Engineer: A tyrosine sits on an exposed strand of our target, a phosphoribulokinase/uridine kinase domain-containing protein, and a 66-residue minibinder is modelled against it.

The target is MIKILGDKKIFKKEHFKIKDLILPKIIKKYYHCNMVVTIGGESGTGKTEVASLLQESLWENNRIRCKIIHEDDYYIVLWNERNKLRKKSGINSVGMNEIDWLKINKIVDDFKNEKKKLYVQRIHKYTNSIEYVITNSKYIDILIIEGLYTNNLDRKDFGIYLEGTYKDTKKFREERQKEVINNFRIKVLKQEHKEVLKTKKMSDLIIPFLNKVK

The starting binder is MERDLSEELVEEVLREMRKVMKDVDVRVYIDGDDLLVLFVPDGSNVPYDVILKLLEVLEEMYERSR

How do they meet?

Analyst: The binder's second strand pairs with the target strand carrying that tyrosine, Tyr132, while its second helix covers target Tyr119, Tyr132 and Ile134. All structures and binding effects here are computed, with nothing measured in an assay.

Engineer: Each round mutates the running best binder. What about glutamate in place of Tyr48?

Analyst: That is predicted to destabilize the complex. The helix tyrosine lies against target Lys103 and Tyr132; with glutamate, no reliable binding mode emerges. A charge probably cannot replace the ring's broad surface.

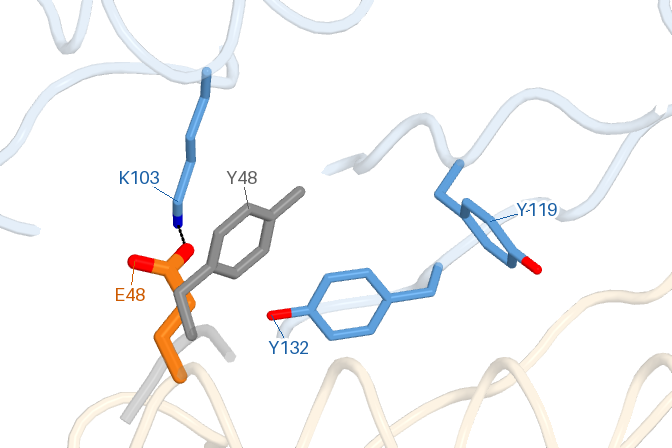
Glutamate in place of Tyr48 near target Lys103, Tyr119 and Tyr132, with the old side chain gray, the new orange and target residues blue. Only one of the repeated predictions is pictured each time, with dashes for its possible hydrogen bonds; a bond that most other predictions lack is treated as absent in the text.

Engineer: Valine in place of Ile51, with phenylalanine in place of Leu55?

Analyst: Affinity is expected to fall sharply. Both helix residues touch target Tyr132, and Leu55 also reaches Tyr119 and Ile134. The variant's placement is uncertain; shrinking one while enlarging the other may spoil the fit.

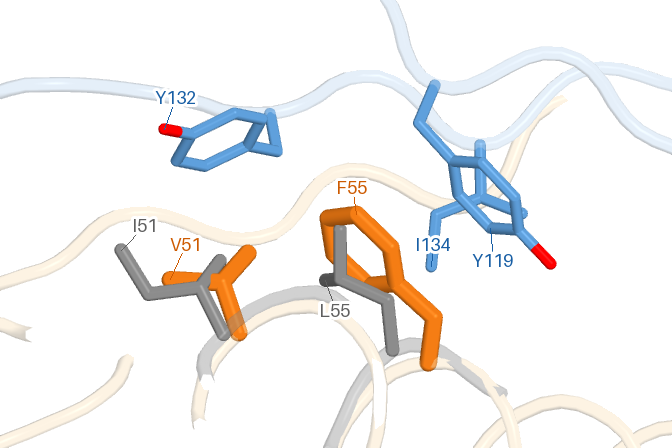
Valine in place of Ile51 and phenylalanine in place of Leu55, by target Tyr119, Tyr132 and Ile134.

Engineer: Asparagine in place of Asp33, and tyrosine in place of Leu38?

Analyst: Together they are predicted to stabilize the complex, and both carry forward. Loop residue 33 goes from grazing target Ile134 to resting on Tyr139. On the strand, Tyr38 trades leucine's contact with target Ser129 for a hydrogen bond to Glu131, which both side chains touch. These gains apparently outweigh losses, including binder Phe39's backbone bond to target Ile130.

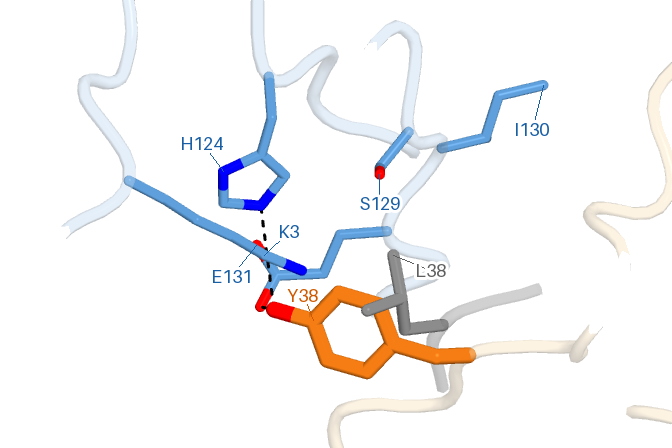
Tyrosine in place of Leu38, near target His124, Ser129 and Glu131.

Engineer: Asparagine in place of Tyr38, aspartate in place of Ser44, tryptophan in place of Tyr48 and glutamine in place of Glu56?

Analyst: Expected affinity is about unchanged, so the running best stays. Asn38 hydrogen-bonds to the target's Ile130 backbone instead of Glu131, and Trp48 regains Tyr132. Asp44 only brushes the target, Gln56 keeps target Tyr119, and binder Leu52 loses target Lys106. The changes may cancel.

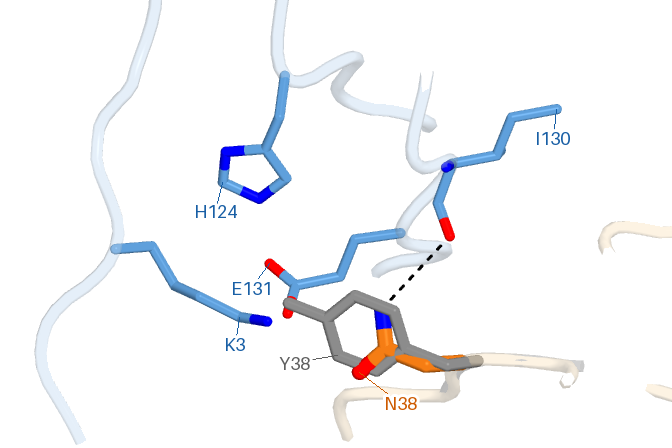
Asparagine in place of Tyr38, near target Ile130 and Glu131.

Engineer: Valine in place of Leu35, and phenylalanine in place of Leu36?

Analyst: The pair is predicted to destabilize the complex greatly. Leu35 pairs backbones with target Ile134, while Leu36 lies on Glu131 and Val133. The variant has no dependable pose, perhaps because the new shapes disturb strand pairing.

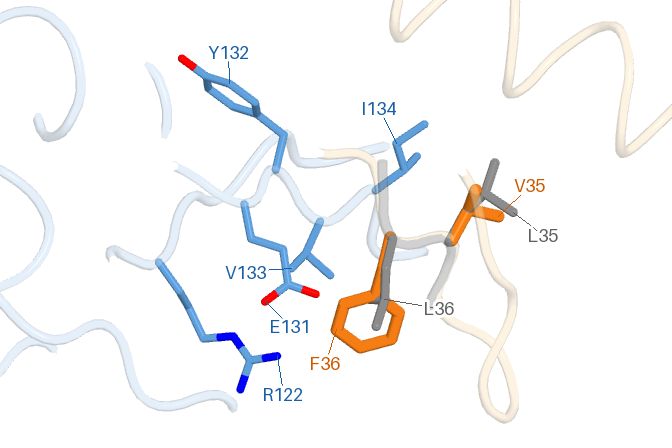
Valine in place of Leu35 and phenylalanine in place of Leu36, along target Glu131 to Ile134.

Engineer: Phenylalanine in place of Tyr29, tryptophan in place of Tyr48, glutamine in place of Glu56 and asparagine in place of Ser65?

Analyst: This set is expected to enhance affinity and becomes the running best. Trp48 spans target Lys103 and Tyr132, where tyrosine now reaches only Lys103. Gln56 stays on target Tyr119, Leu52 loses target Lys106, and positions 29 and 65 make no lasting contact. The larger ring plausibly helps, but no mutation is isolated.

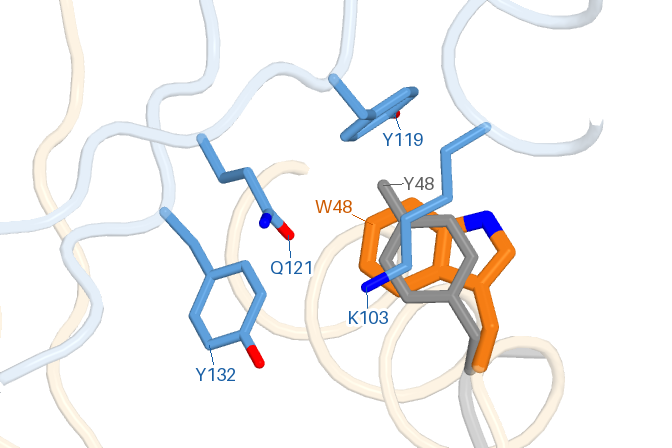
Tryptophan in place of Tyr48, near target Lys103 and Tyr132.

Engineer: Isoleucine in place of Leu35, tryptophan in place of Leu36, proline in place of Val37 and alanine in place of Ser44?

Analyst: A large loss of affinity is expected, with no trustworthy pose. Residues 35 to 37 line the target strand, while Ser44 hardly participates. Proline is one suspect: it lacks the amide hydrogen for pairing with target Tyr132.

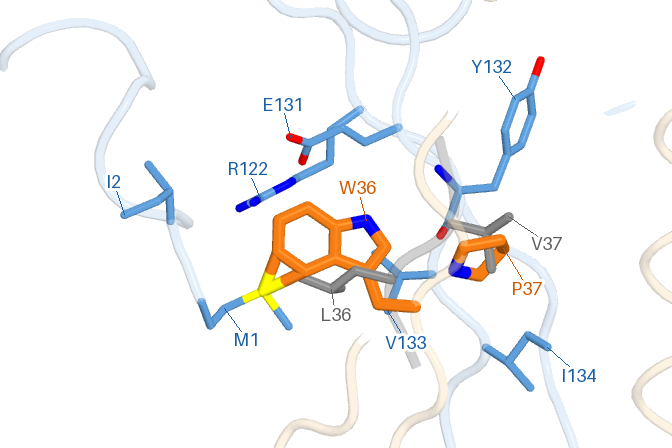
Tryptophan in place of Leu36 and proline in place of Val37, along target Glu131 to Ile134.

Engineer: Leucine in place of Val37, with arginine in place of Glu63?

Analyst: They are predicted to destabilize the complex severely, leaving its arrangement unresolved. Leucine favors strands less than valine, which pairs with target Tyr132, and arginine may repel target Lys117, Glu63's salt-bridge partner.

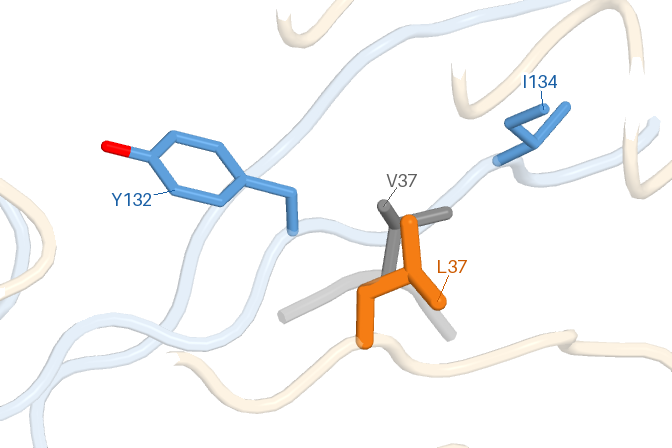
Leucine in place of Val37, near target Tyr132 and Ile134.

Engineer: Lysine in place of Ile51, and proline in place of Glu63?

Analyst: Expected affinity drops steeply, and the binder cannot be placed reliably. Lysine would put charge into the nonpolar contact with target Tyr132; proline would remove the bridge to Lys117 and could distort the helix.

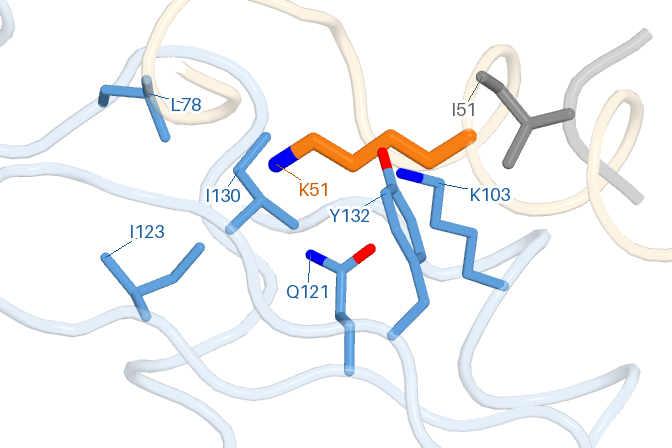
Lysine in place of Ile51 near target Tyr132, with the variant overlaid on the earlier pose.

Engineer: Phenylalanine in place of Ile51, with tyrosine in place of Glu59?

Analyst: Strong destabilization is predicted, without a convincing pose. Ile51 touches target Tyr132, while Glu59 lies on Ile134 and salt-bridges Lys117. The rings may crowd this face, and tyrosine gives up the charge.

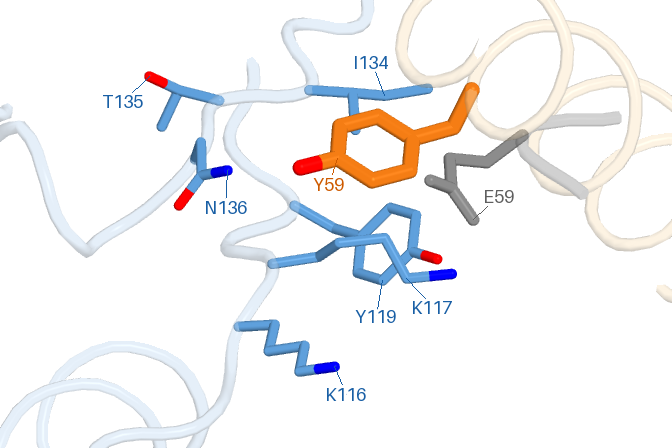
Tyrosine in place of Glu59, near target Lys117 and Ile134.

Engineer: Glycine in place of Asp42?

Analyst: That alone is expected to reduce affinity greatly. Either residue merely skims the target around Asn128 and Ile130, though binder Leu36 loses target Glu131. Contacts explain little; glycine may loosen the loop.

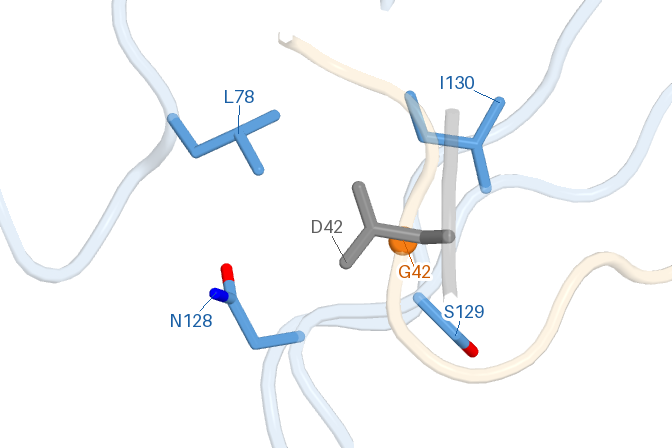
Glycine in place of Asp42, near target Leu78, Asn128 and Ile130.

Engineer: Tryptophan in place of both Gly43 and Leu55?

Analyst: The complex is predicted to be far less stable, with no settled geometry. Gly43 sits in a loop just touching target Tyr132, and Leu55 nestles among Tyr119, Tyr132 and Ile134. Either site may lack room for tryptophan.

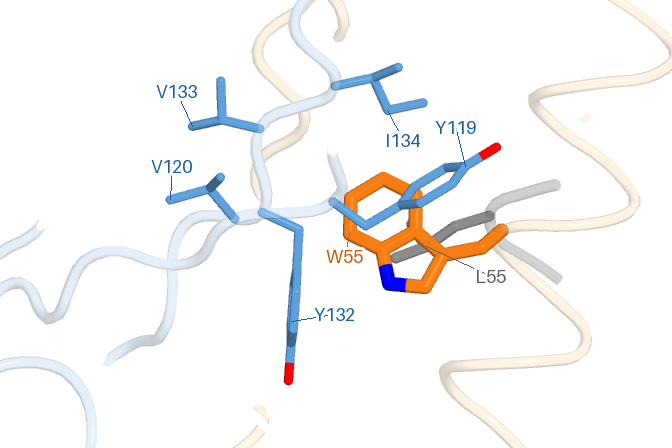
Tryptophan in place of Leu55, among target Tyr119, Tyr132 and Ile134.

Engineer: Tryptophan in place of Leu35, and lysine in place of Tyr38?

Analyst: These are expected to reduce affinity markedly. Trp35 preserves pairing with target Ile134, but Lys38 scarcely reaches the target, whereas Tyr38 now hydrogen-bonds to its His124 and Glu131. That loss may contribute. Binder Asn33 gains bonds to target Thr135 and Asn136, while Asp34 stops packing against Thr135.

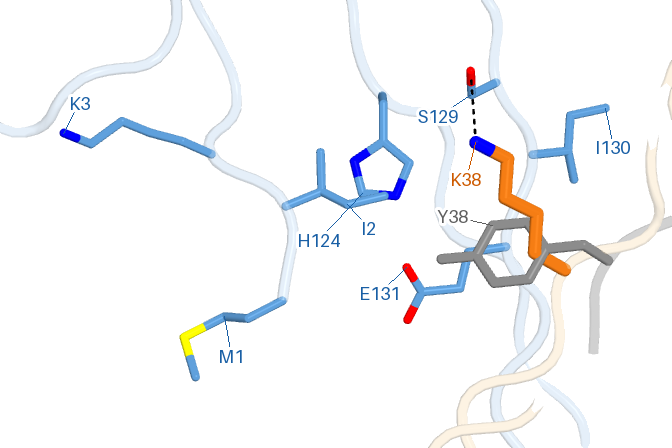
Lysine in place of Tyr38, near target His124, Ile130 and Glu131.

Engineer: Serine in place of Asn33, with methionine in place of Leu52?

Analyst: Predicted stability falls a long way. The shorter serine largely loses target Tyr139, while methionine keeps leucine's contact with Tyr119. The loop contact may matter, but the mutations cannot be separated.

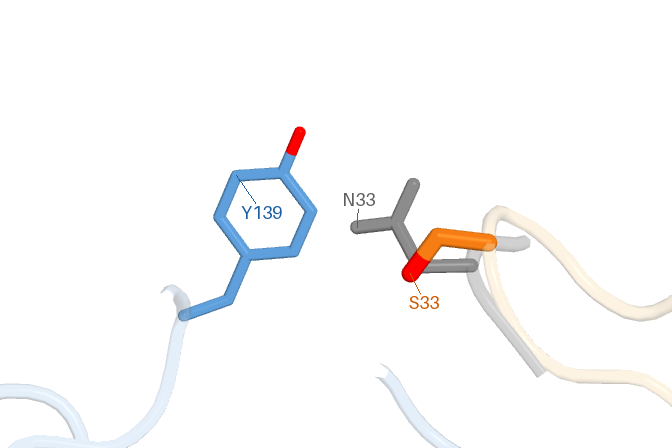
Serine in place of Asn33, beside target Tyr139.

Engineer: Proline in place of Asp4?

Analyst: It is predicted to stabilize the complex greatly and carries forward. Neither residue holds a target contact. However, binder Val37 gains target Ile134, and binder Glu2 salt-bridges target Lys3, despite approaching the like-charged Glu131. Proline may stiffen the opening loop and help position it.

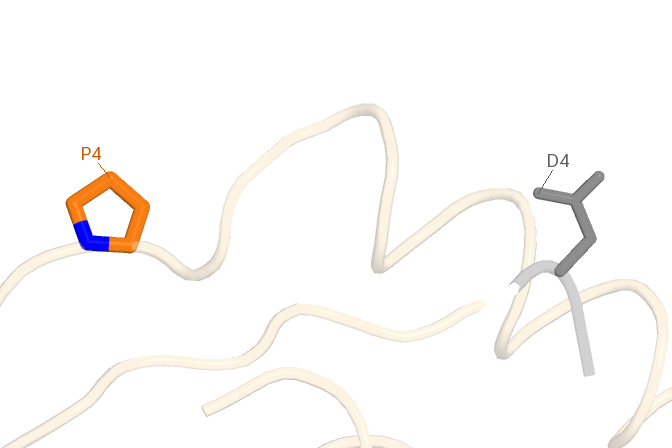
Proline in place of Asp4, with the old binder overlaid on the new pose and no target residue close enough to draw.

Engineer: Isoleucine in place of Leu52, and leucine in place of Glu59?

Analyst: Much weaker affinity is expected. Ile52 keeps target Tyr119 but loses Lys106, which Leu52 currently reaches. Leu59 retains target Lys117 and Ile134, without glutamate's complementary charge. Binder Val37 and Leu58 both leave target Ile134, suggesting looser packing.

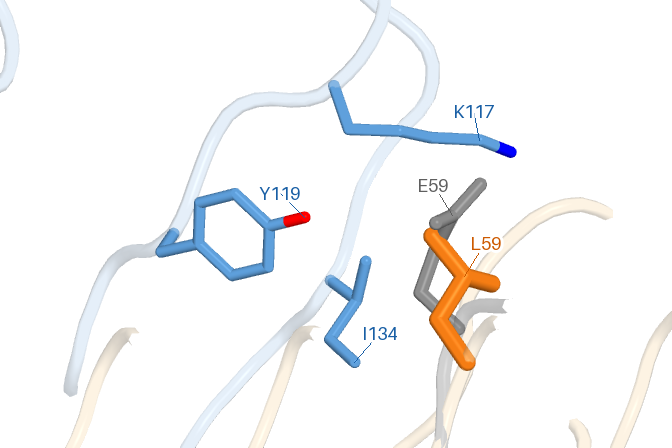
Leucine in place of Glu59, near target Lys117 and Ile134.

Engineer: Asparagine in place of Asp34, tyrosine in place of Val37, leucine in place of Tyr38 and asparagine in place of Glu59?

Analyst: This is predicted to destabilize the complex heavily, and no credible pose remains. It removes the charge bridging Asp34 to target Lys67 and the hydroxyl available to His124 and Glu131. It also reshapes contacts with target Ile134, so the cause is unclear.

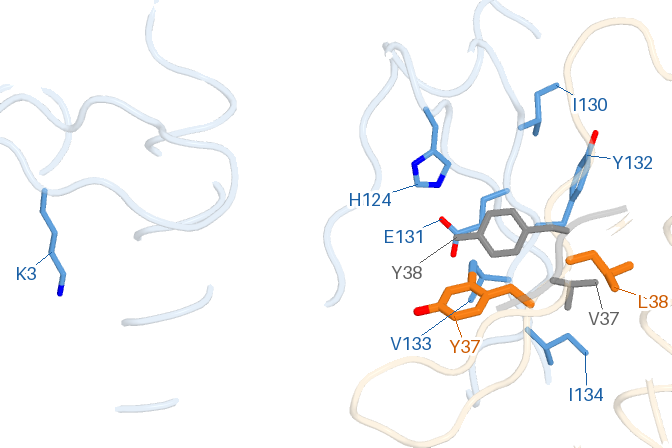
Tyrosine in place of Val37 and leucine in place of Tyr38, near target His124, Glu131 and Ile134.

Engineer: Alanine in place of Asp23?

Analyst: A large reduction in affinity is expected, although this loop position has no stable target contact either way. Binder Glu2 loses target Lys3 and Val37 loses target Ile134, while Glu59 regains its bridge to target Lys117. The effect is presumably indirect.

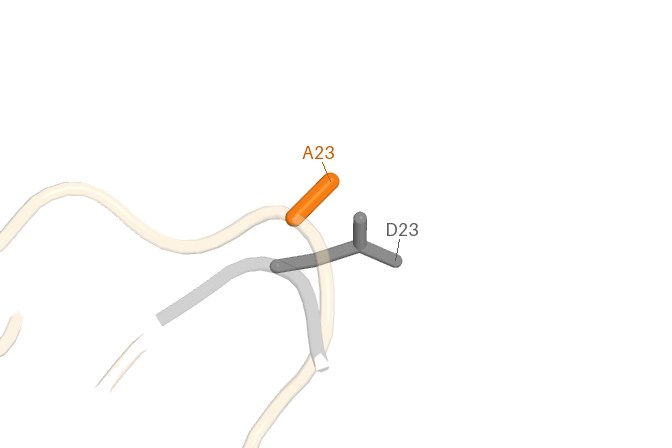
Alanine in place of Asp23, with the old binder overlaid on the new pose and no target residue close enough to draw.

Engineer: Which design is best overall?

Analyst: The one carrying Pro4, Phe29, Asn33, Tyr38, Trp48, Gln56 and Asn65. It is confidently modelled and expected to have far higher affinity than the start.

Its sequence is MERPLSEELVEEVLREMRKVMKDVDVRVFIDGNDLLVYFVPDGSNVPWDVILKLLQVLEEMYERNR

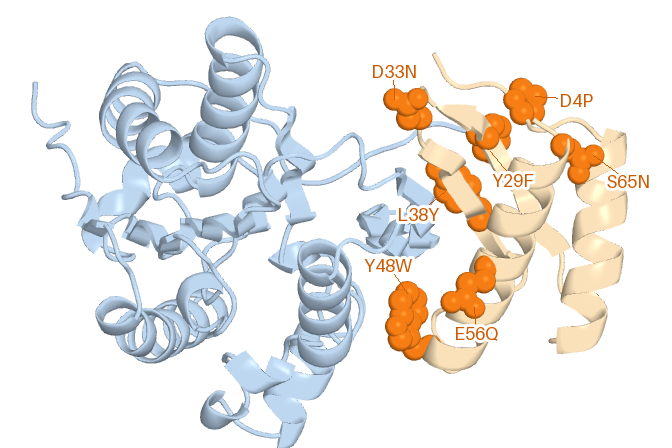
The whole final complex, with the target pale blue, the binder pale orange and side chains differing from the start as orange spheres.

Engineer: What does this target want from a binder?

Analyst: The predictions favor a strand paired with target Tyr132 and Ile134, carrying binder Leu35, Leu36 and Val37, flanked by acidic Asp34 and a hydrogen-bonding side chain such as Tyr38. Binder Asn33 reaches target Tyr139. On the helix, they favor an aromatic at 48, aliphatic Ile51, Leu52 and Leu55 over the target's tyrosines, and Glu59 and Glu63 toward target Lys117. In the loops, they favor Pro4, Asp23 and Asp42.

They disfavor glutamate at 48 and combinations bringing extra bulk to 51 or 55, proline to the paired strand, or lost acidity opposite target lysines. Most of those mutations come in groups, so their individual effects remain uncertain.